# A minibinder against an acetyltransferase from Saccharothrix sp. ALI-22-I

Target sequence: MHRASRASWVRATPGDGVLHVAGTAGIVGHRSVHPGDVARQCDTALDDIATLLGPANTVRYGLTTPLHPIHLRSIKVYVRHAHDLPAVRTRCATAFSPQADVVSVVSDICRRELLVEIEGIVPVPAP

Starting binder, 80 residues: QEATLFLMLRGELRKVEILSISRDSARVRDEEGNEWLLEGLSAMVIKALIDAQREPGRIYVVQLNPDSERASRLVPPVDR

Structure prediction before any mutation:
């Protein structure tokens, strides 16, 4: 499956790189939030992405350009229940670039109370 | 056995099977027998397609943007 982790740098080609945003979910600290509420869990996961890409963190990644969720170009979304796919897709369509590729998968998630988890890639120039 | 895979094309979901996967491209066939070449795929999308081949019972939905330049129907020569 996958582990919750911070964003990481992966060089795709010489002079080019990617920033991988590992799975974000409705978790604050060690606690899941909004049990049973996929919409609010999705909002929390999106807020987590914005925080990971924010200026306080991009300096630590060695980036000179501020980032935002709209900079994700490839996104993978884990959704526990197929009936939640439309609500999650609607929120992702609002939060991410219309140029982003999105893969959604109906799958178990590491914590049973989590209904949605989001990960993605930002293409960035290598330092 | 593999997952159920859907490709979102022009606002419509098409159930597809994976024919082959390359470094940044993939060929798929829909239920009408049309073959599609998917190009310019990120490592994340490629991994998801590979995972879909090995994860029976799961549902994947892939949306490539803009799909008009990323998914091309492969039209064989007219066969009479």
């Amino acid at each position: 499956m996958h582990r919750a982790s911070r964003a990481s740098w992966v060089r795709a080609t010489p002079g080019d790189g990617v920033l991988h945003v590992a799975g974000t979910a409705g978790i604050v600290g060690h606690r899941s939030v909004h049990p049973g509420d996929v919409a609010r869990q999705c909002d929390t996961a999106l807020d987590d992405i914005a925080t990971l890409l924010g200026p306080a963190n991009t300096v630590r990644y060695g980036l000179t350009t501020p980032l935002h969720p709209i900079h994700l170009r490839s996104i993978k979304v884990y959704v526990r229940h197929a009936h939640d796919l439309p609500a999650v897709r609607t929120r992702c369509a609002t939060a991410f670039s219309p140029q982003a590729d999105v893969v959604s998968v109906v799958s178990d998630i590491c914590r049973r109370e989590l209904l949605v988890e989001i990960e993605g890639i930002v293409p960035v120039p290598a330092p | 056995q593999e997952a159920t895979l859907f490709l979102m094309l022009r606002g419509e979901l098409r159930k597809v099977e994976i024919l082959s996967i390359s470094r940044d491209s993939a060929r798929v066939r829909d239920e009408e027998g049309n073959e599609w070449l998917l190009e310019g795929l990120s490592a994340m999308v490629i991994k998801a397609l590979i995972d879909a081949q090995r994860e029976p019972g799961r549902i994947y939905v892939v949306q490539l943007n803009p799909d008009s330049e990323r998914a091309s129907r492969l039209v064989p020569p007219v066969d009479r």

The site centered on target strand D101–V106, its flanking loop residues and strand segment S74–K76. Binder strand 5 paired with the first of these, with backbone hydrogen bonds from binder I59, V61 and Q63 to target V106, S104 and V102. Binder helix 1 covered target V103 and S74–K76, while binder N65 and R70 met target D101.

All structures and outcomes were computed, and none was measured. Each design was made from the best design so far and compared with it. Mutations always refer to the binder and were carried forward only where stated.

## Helix 1 and the paired strand

V45G was computed to be strongly unfavorable. The valine, in helix 1, had packed against target V103, and with glycine no reliable complex was obtained. Glycine removes that nonpolar contact and tends to destabilize helices, either of which could explain the loss.

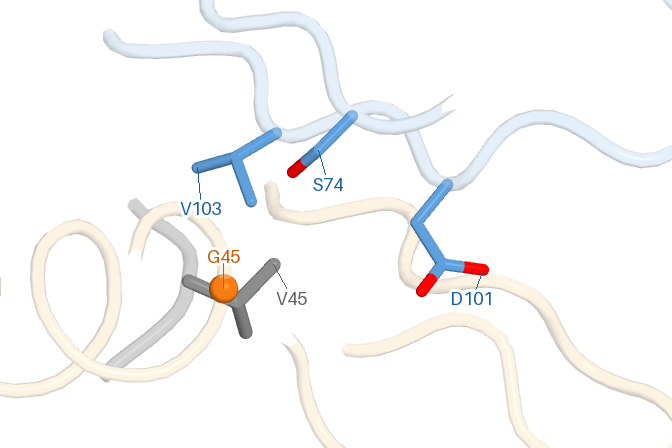
V45G superposed on the earlier pose near target S74, D101 and V103, with the old side chain gray, the new one orange and target residues blue. Throughout, dashed lines are the polar contacts of just the one model drawn; the description keeps to bonds found in a majority of the models.

With R23K+E39S+R58K, predicted affinity increased, making this the best design so far. Positions 23 and 39 had no persistent target contact before or after. In strand 5, K58 kept the arginine's hydrogen bond and packing with target S107 and also reached V105. Binder Y60 gained contact with target V103, while binder N65 lost its hydrogen bond to the target A100 backbone. The added packing may have helped, but no single mutation could be credited.

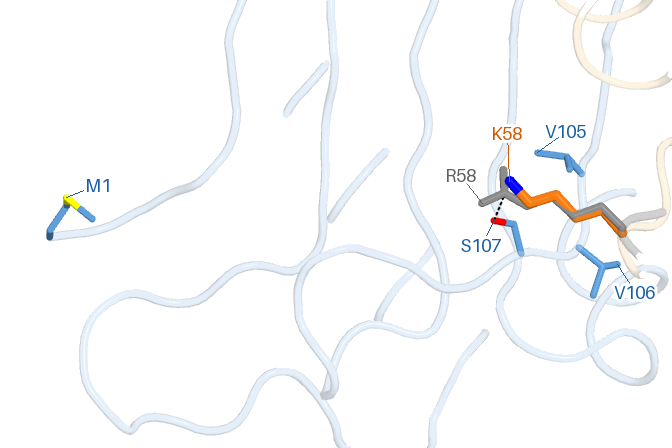
R58K with target V105, V106 and S107.

The modelled interface deteriorated sharply with K58Y+V62A+Q63A. The binder adopted a different pose, with Y58 against target R11 and V18 and A63 against L52. Position 62 lost its packing on target V103, and position 63 its backbone bond to V102. Changing these strand residues together apparently undermined the original pairing.

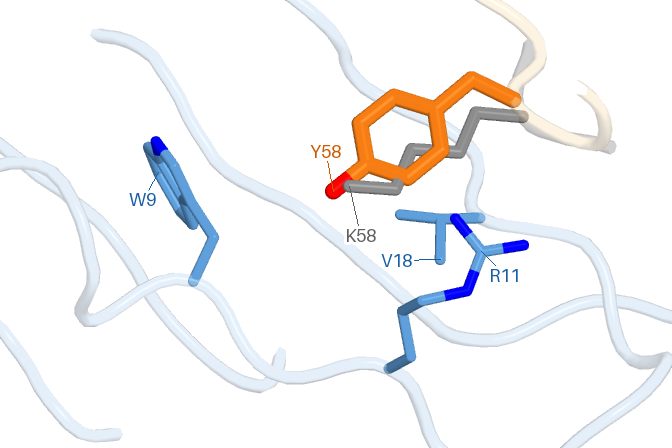
K58Y with target W9, R11 and V18, the earlier binder superposed on the new pose.

Y60A was predicted to bind far more weakly. The tyrosine had lain across target V103 and V105, and the mutant could not be placed with confidence. Alanine is probably too small to cover these valines, which project from the same face of the strand.

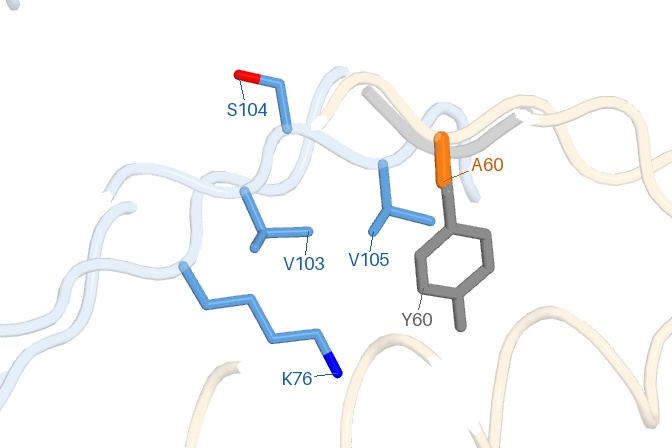
Y60A with target K76, V103, S104 and V105.

## The strand and the adjoining loop

V62T+L64W+N65F was also computed to be highly unfavorable, leaving no dependable pose. Binder V62 had packed against target V103, L64 against D101 and N65 against Q99. Threonine added a hydroxyl to a nonpolar contact, and the aromatic rings may have crowded the loop, but these effects were not separated.

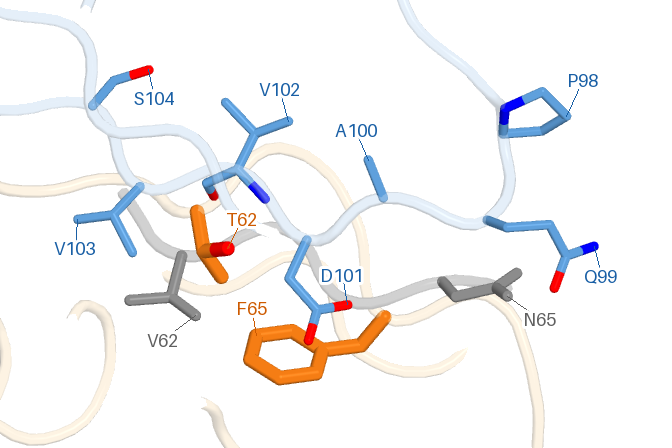
N65F and V62T superposed on the earlier pose beside target P98–S104.

Predicted affinity decreased steeply with V45N+I59V+N65Y, and the binder's position became uncertain. The mutations put a polar amide where valine had met target V103, shortened the side chain against V106 and introduced a ring beside Q99. Any of them could have contributed.

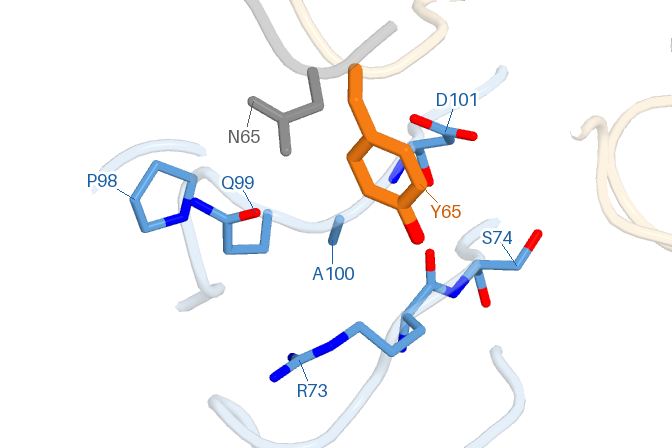
N65Y superposed on the earlier pose near target S74 and P98–D101.

K58N improved the modelled interface and became the best design so far. Asparagine still touched target S107, but lacked the lysine's hydrogen bond to it and its contact with V105. Binder N65 regained its bond to target A100, while binder Y60 lost contact with target V103. These exchanges did not clearly explain the gain.

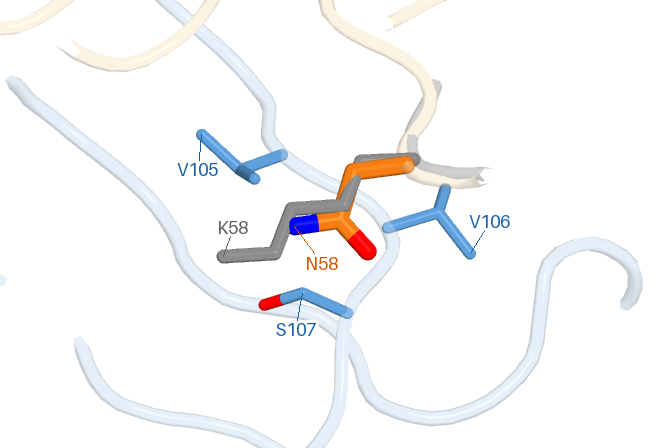
K58N with target V105, V106 and S107.

For N58Y+I59L, predicted binding was much weaker. Y58 still touched target S107, and L59 kept both the backbone bond and the packing with V106, so the contacts offered no explanation. The bulky ring or the loss of isoleucine's strand-favoring beta branch may have been responsible.

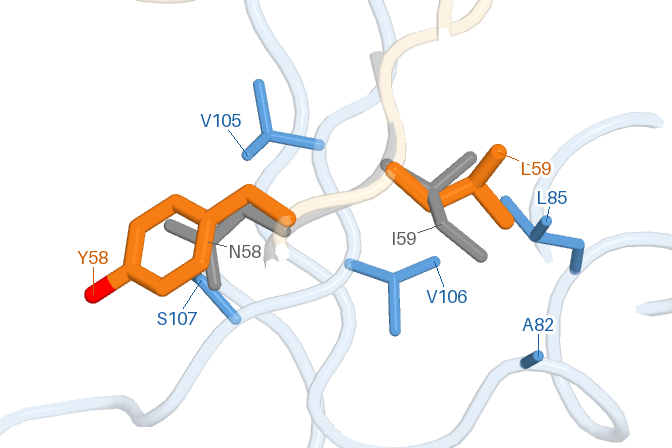
I59L and N58Y with target A82, L85 and V105–S107.

R70K caused a large decrease in predicted affinity. At this loop position, lysine preserved the salt bridge to target D101 and also packed against it, although binder N65 lost its bond to target A100. Charge alone seemed insufficient, perhaps because arginine's longer reach and broad guanidinium group suit the carboxylate better.

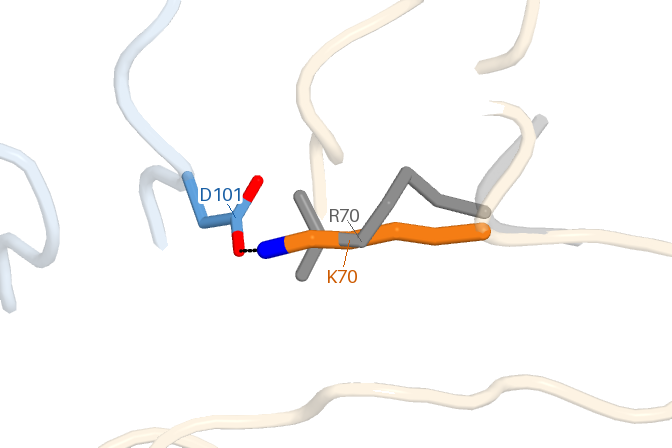
R70K with target D101.

I59P+Q63I was computed to be very unfavorable, with no credible placement of the binder. Both original residues had formed backbone bonds, to target V106 and V102 respectively. Proline lacks an amide hydrogen and can distort a strand, while isoleucine removed a polar side chain; their individual effects were unresolved.

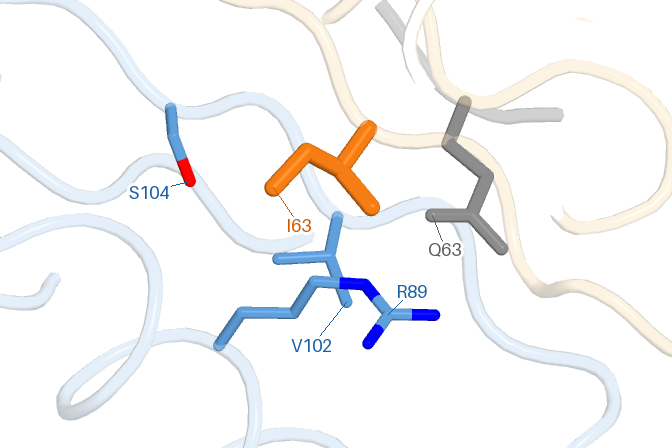
Q63I with target R89, V102 and S104.

With V61Q+R70K, the modelled interface deteriorated markedly. The backbone bond from position 61 to target S104 and the salt bridge to D101 both survived. Binder M8, V45 and N65 gained contacts with target R89, D101 and P98, respectively, while contacts with target E119, S107 and A100 were lost. Because R70K alone was already costly, little could be concluded about V61Q.

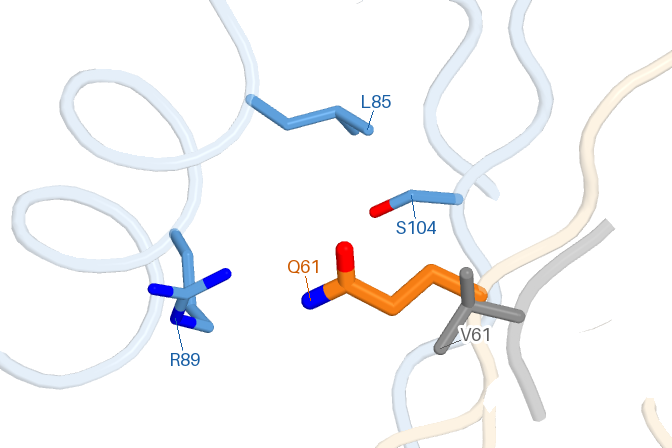
V61Q with target L85, R89 and S104.

V61S+Q63I was predicted to bind much more weakly. The pose shifted, and neither position kept a persistent contact, removing the backbone bonds to target S104 and V102. Contacts with target S107 and A100 also disappeared. Although the pairing used backbone atoms, it apparently depended on the side chains holding the strand in place.

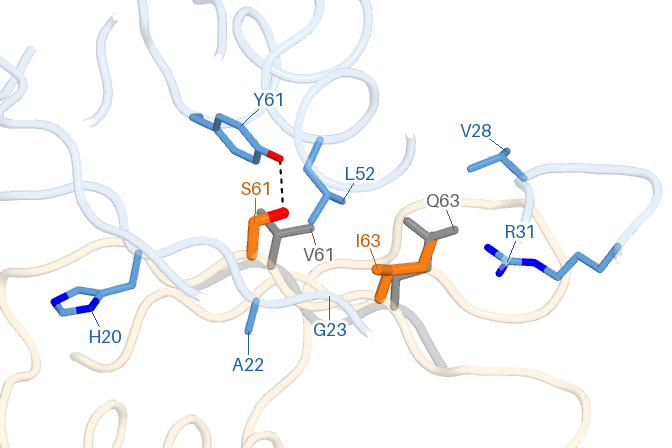
Q63I and V61S with target H20, V28, R31 and L52, the earlier binder superposed on the new pose.

N65F alone sharply decreased predicted affinity. The asparagine had touched target Q99, hydrogen-bonded to the A100 backbone and bonded through its own backbone to D101. Phenylalanine gave no trustworthy complex, suggesting that this polar loop has little room for a ring. That may also account for the losses in the earlier designs with aromatic residues here.

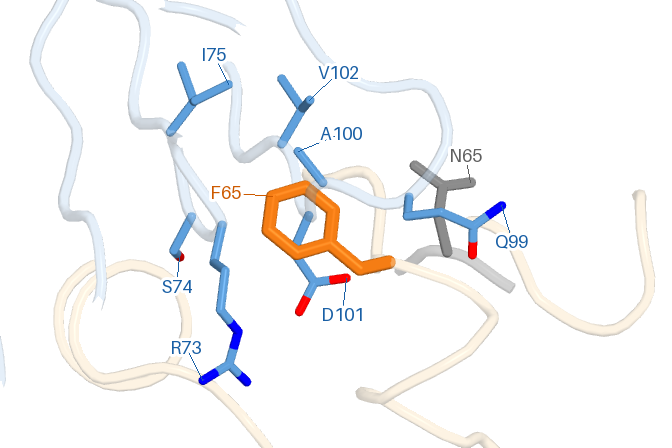
N65F superposed on the earlier pose near target S74 and Q99–V102.

## The strand ends and outlying positions

N58L was computed to be unfavorable. Leucine touched target V105 as well as S107, and binder M8 reached target R89, while binder M44 lost contact with target E119. The extra nonpolar packing brought no net benefit, possibly because a polar residue better suits the surroundings of S107.

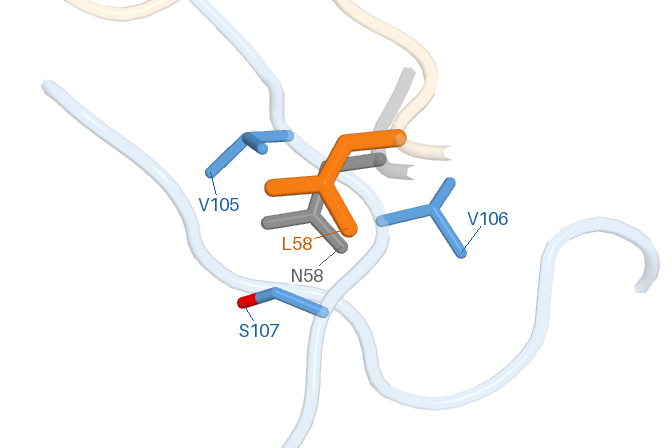
N58L with target V105, V106 and S107.

N58K+N65S was predicted to bind more tightly and became the best design so far. K58 restored the hydrogen bond to target S107. S65 kept the Q99 contact and the backbone bond to D101, but not the bond to A100. Binder M44 lost contact with target E119 and G120, and binder D51 lost its salt bridge to target K76. Only N65S distinguished this design from the earlier, lower-ranked K58 design, which pointed to serine as the source of the gain, perhaps through an easier fit against the loop.

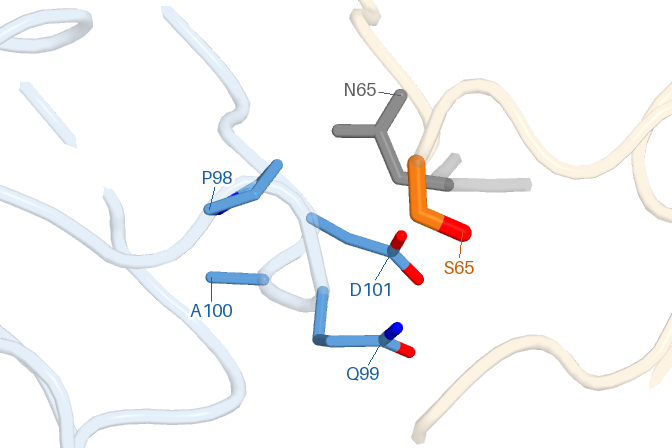
N65S with target P98, Q99, A100 and D101.

K15R left predicted affinity essentially unchanged. Neither residue at this strand 2 position made lasting contact with the target, consistent with a neutral exchange of positive side chains away from the interface.

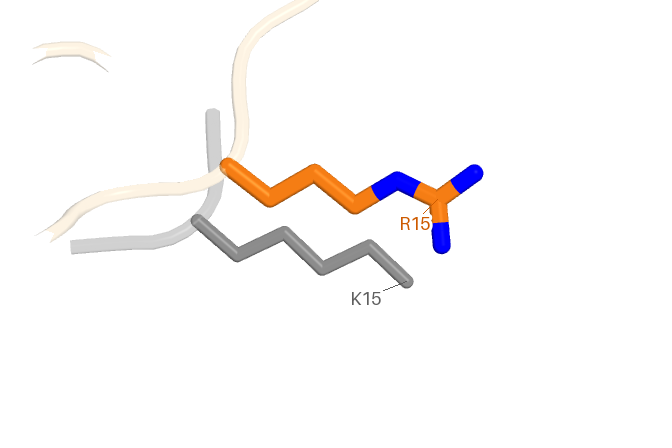
K15R, with no target residue close enough to be drawn.

The modelled interface deteriorated with R10H+I59P. Loop position 10 remained out of contact. P59 kept the packing and a backbone bond with target V106, presumably through its carbonyl. Contacts from binder M44 to target E119 and G120 returned, as did the salt bridge from binder D51 to target K76. The contacts thus did not explain the decline, although proline may have strained the strand.

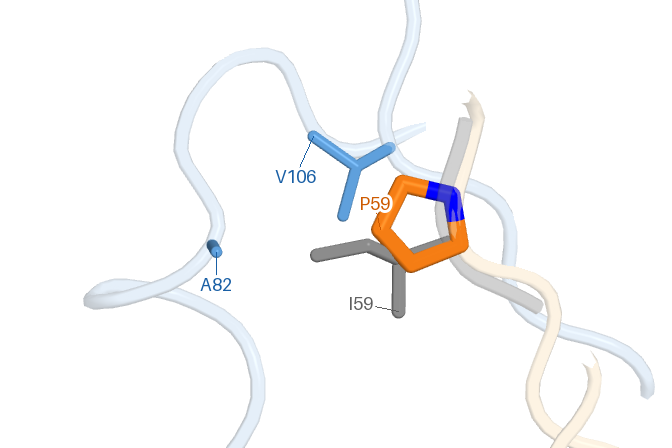
I59P with target A82 and V106.

S22G+Y60A was computed to be strongly unfavorable. Loop position 22 had no steady target contact in either form. Y60 had again spanned target V103 and V105, whereas A60 reached only V105, and binder K58 lost its hold on target S107. The earlier Y60A result made the missing ring the likelier cause.

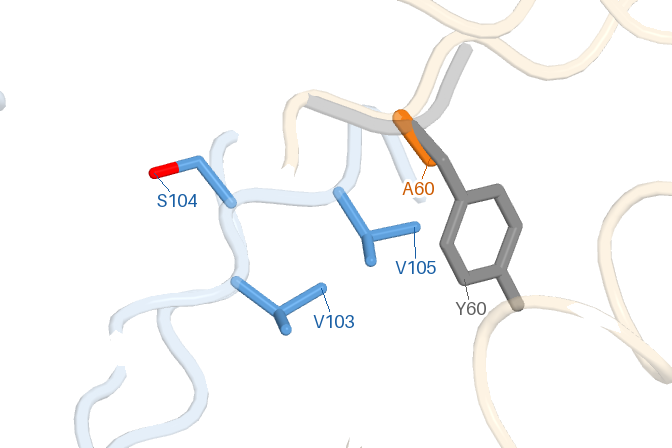
Y60A with target V103, S104 and V105.

Y60A alone, now in the S65 background, greatly decreased predicted affinity. Alanine only grazed target S104 and V105. Renewed contacts from binder M44 to target G120 and from binder D51 to target K76 did not compensate, supporting the inference that the ring was needed to cover the valines.

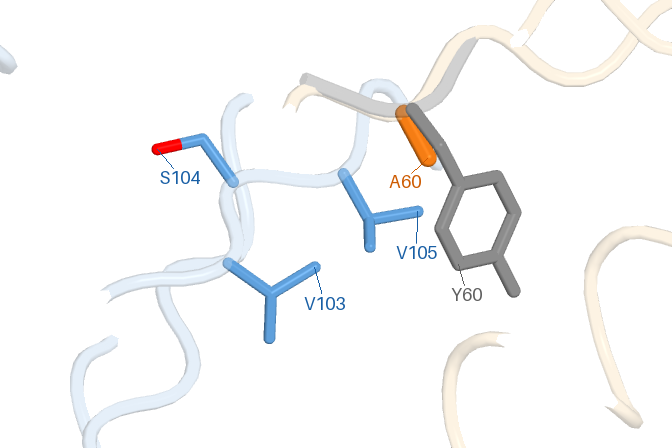
Y60A beside target V103–V105.

## What the target wants from a binder

The best design overall carried R23K+E39S+R58K+N65S. It was predicted to bind far more tightly than the starting binder, with a confidently modelled interface.

Final sequence: QEATLFLMLRGELRKVEILSISKDSARVRDEEGNEWLLSGLSAMVIKALIDAQREPGKIYVVQLSPDSERASRLVPPVDR

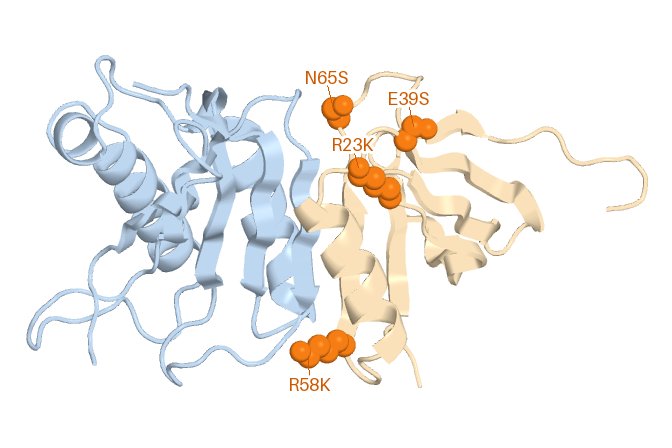
The final complex, with the target pale blue, the binder pale orange and side chains that differ from the start as orange spheres.

The predictions favored an intact binder strand, with I59, V61 and Q63 paired to target V106, S104 and V102. They also favored nonpolar cover for target V103 and V105, supplied by binder V45, A48, V62 and the ring of Y60. Single mutations established the predicted importance of V45 and Y60, whereas positions 59 and 61–64 were changed only in combinations.

At the ends of the strand, the models preferred polar residues: lysine or asparagine at binder position 58 beside target S107, a small serine at 65 beside target Q99–D101, and arginine at 70 against target D101. The changes to avoid, by these predictions, were truncating V45 or Y60, placing an aromatic ring at 65, using leucine at 58 and substituting lysine for R70. Proline at 59 and tyrosine at 58 appeared only in unfavorable combinations and remained suspect.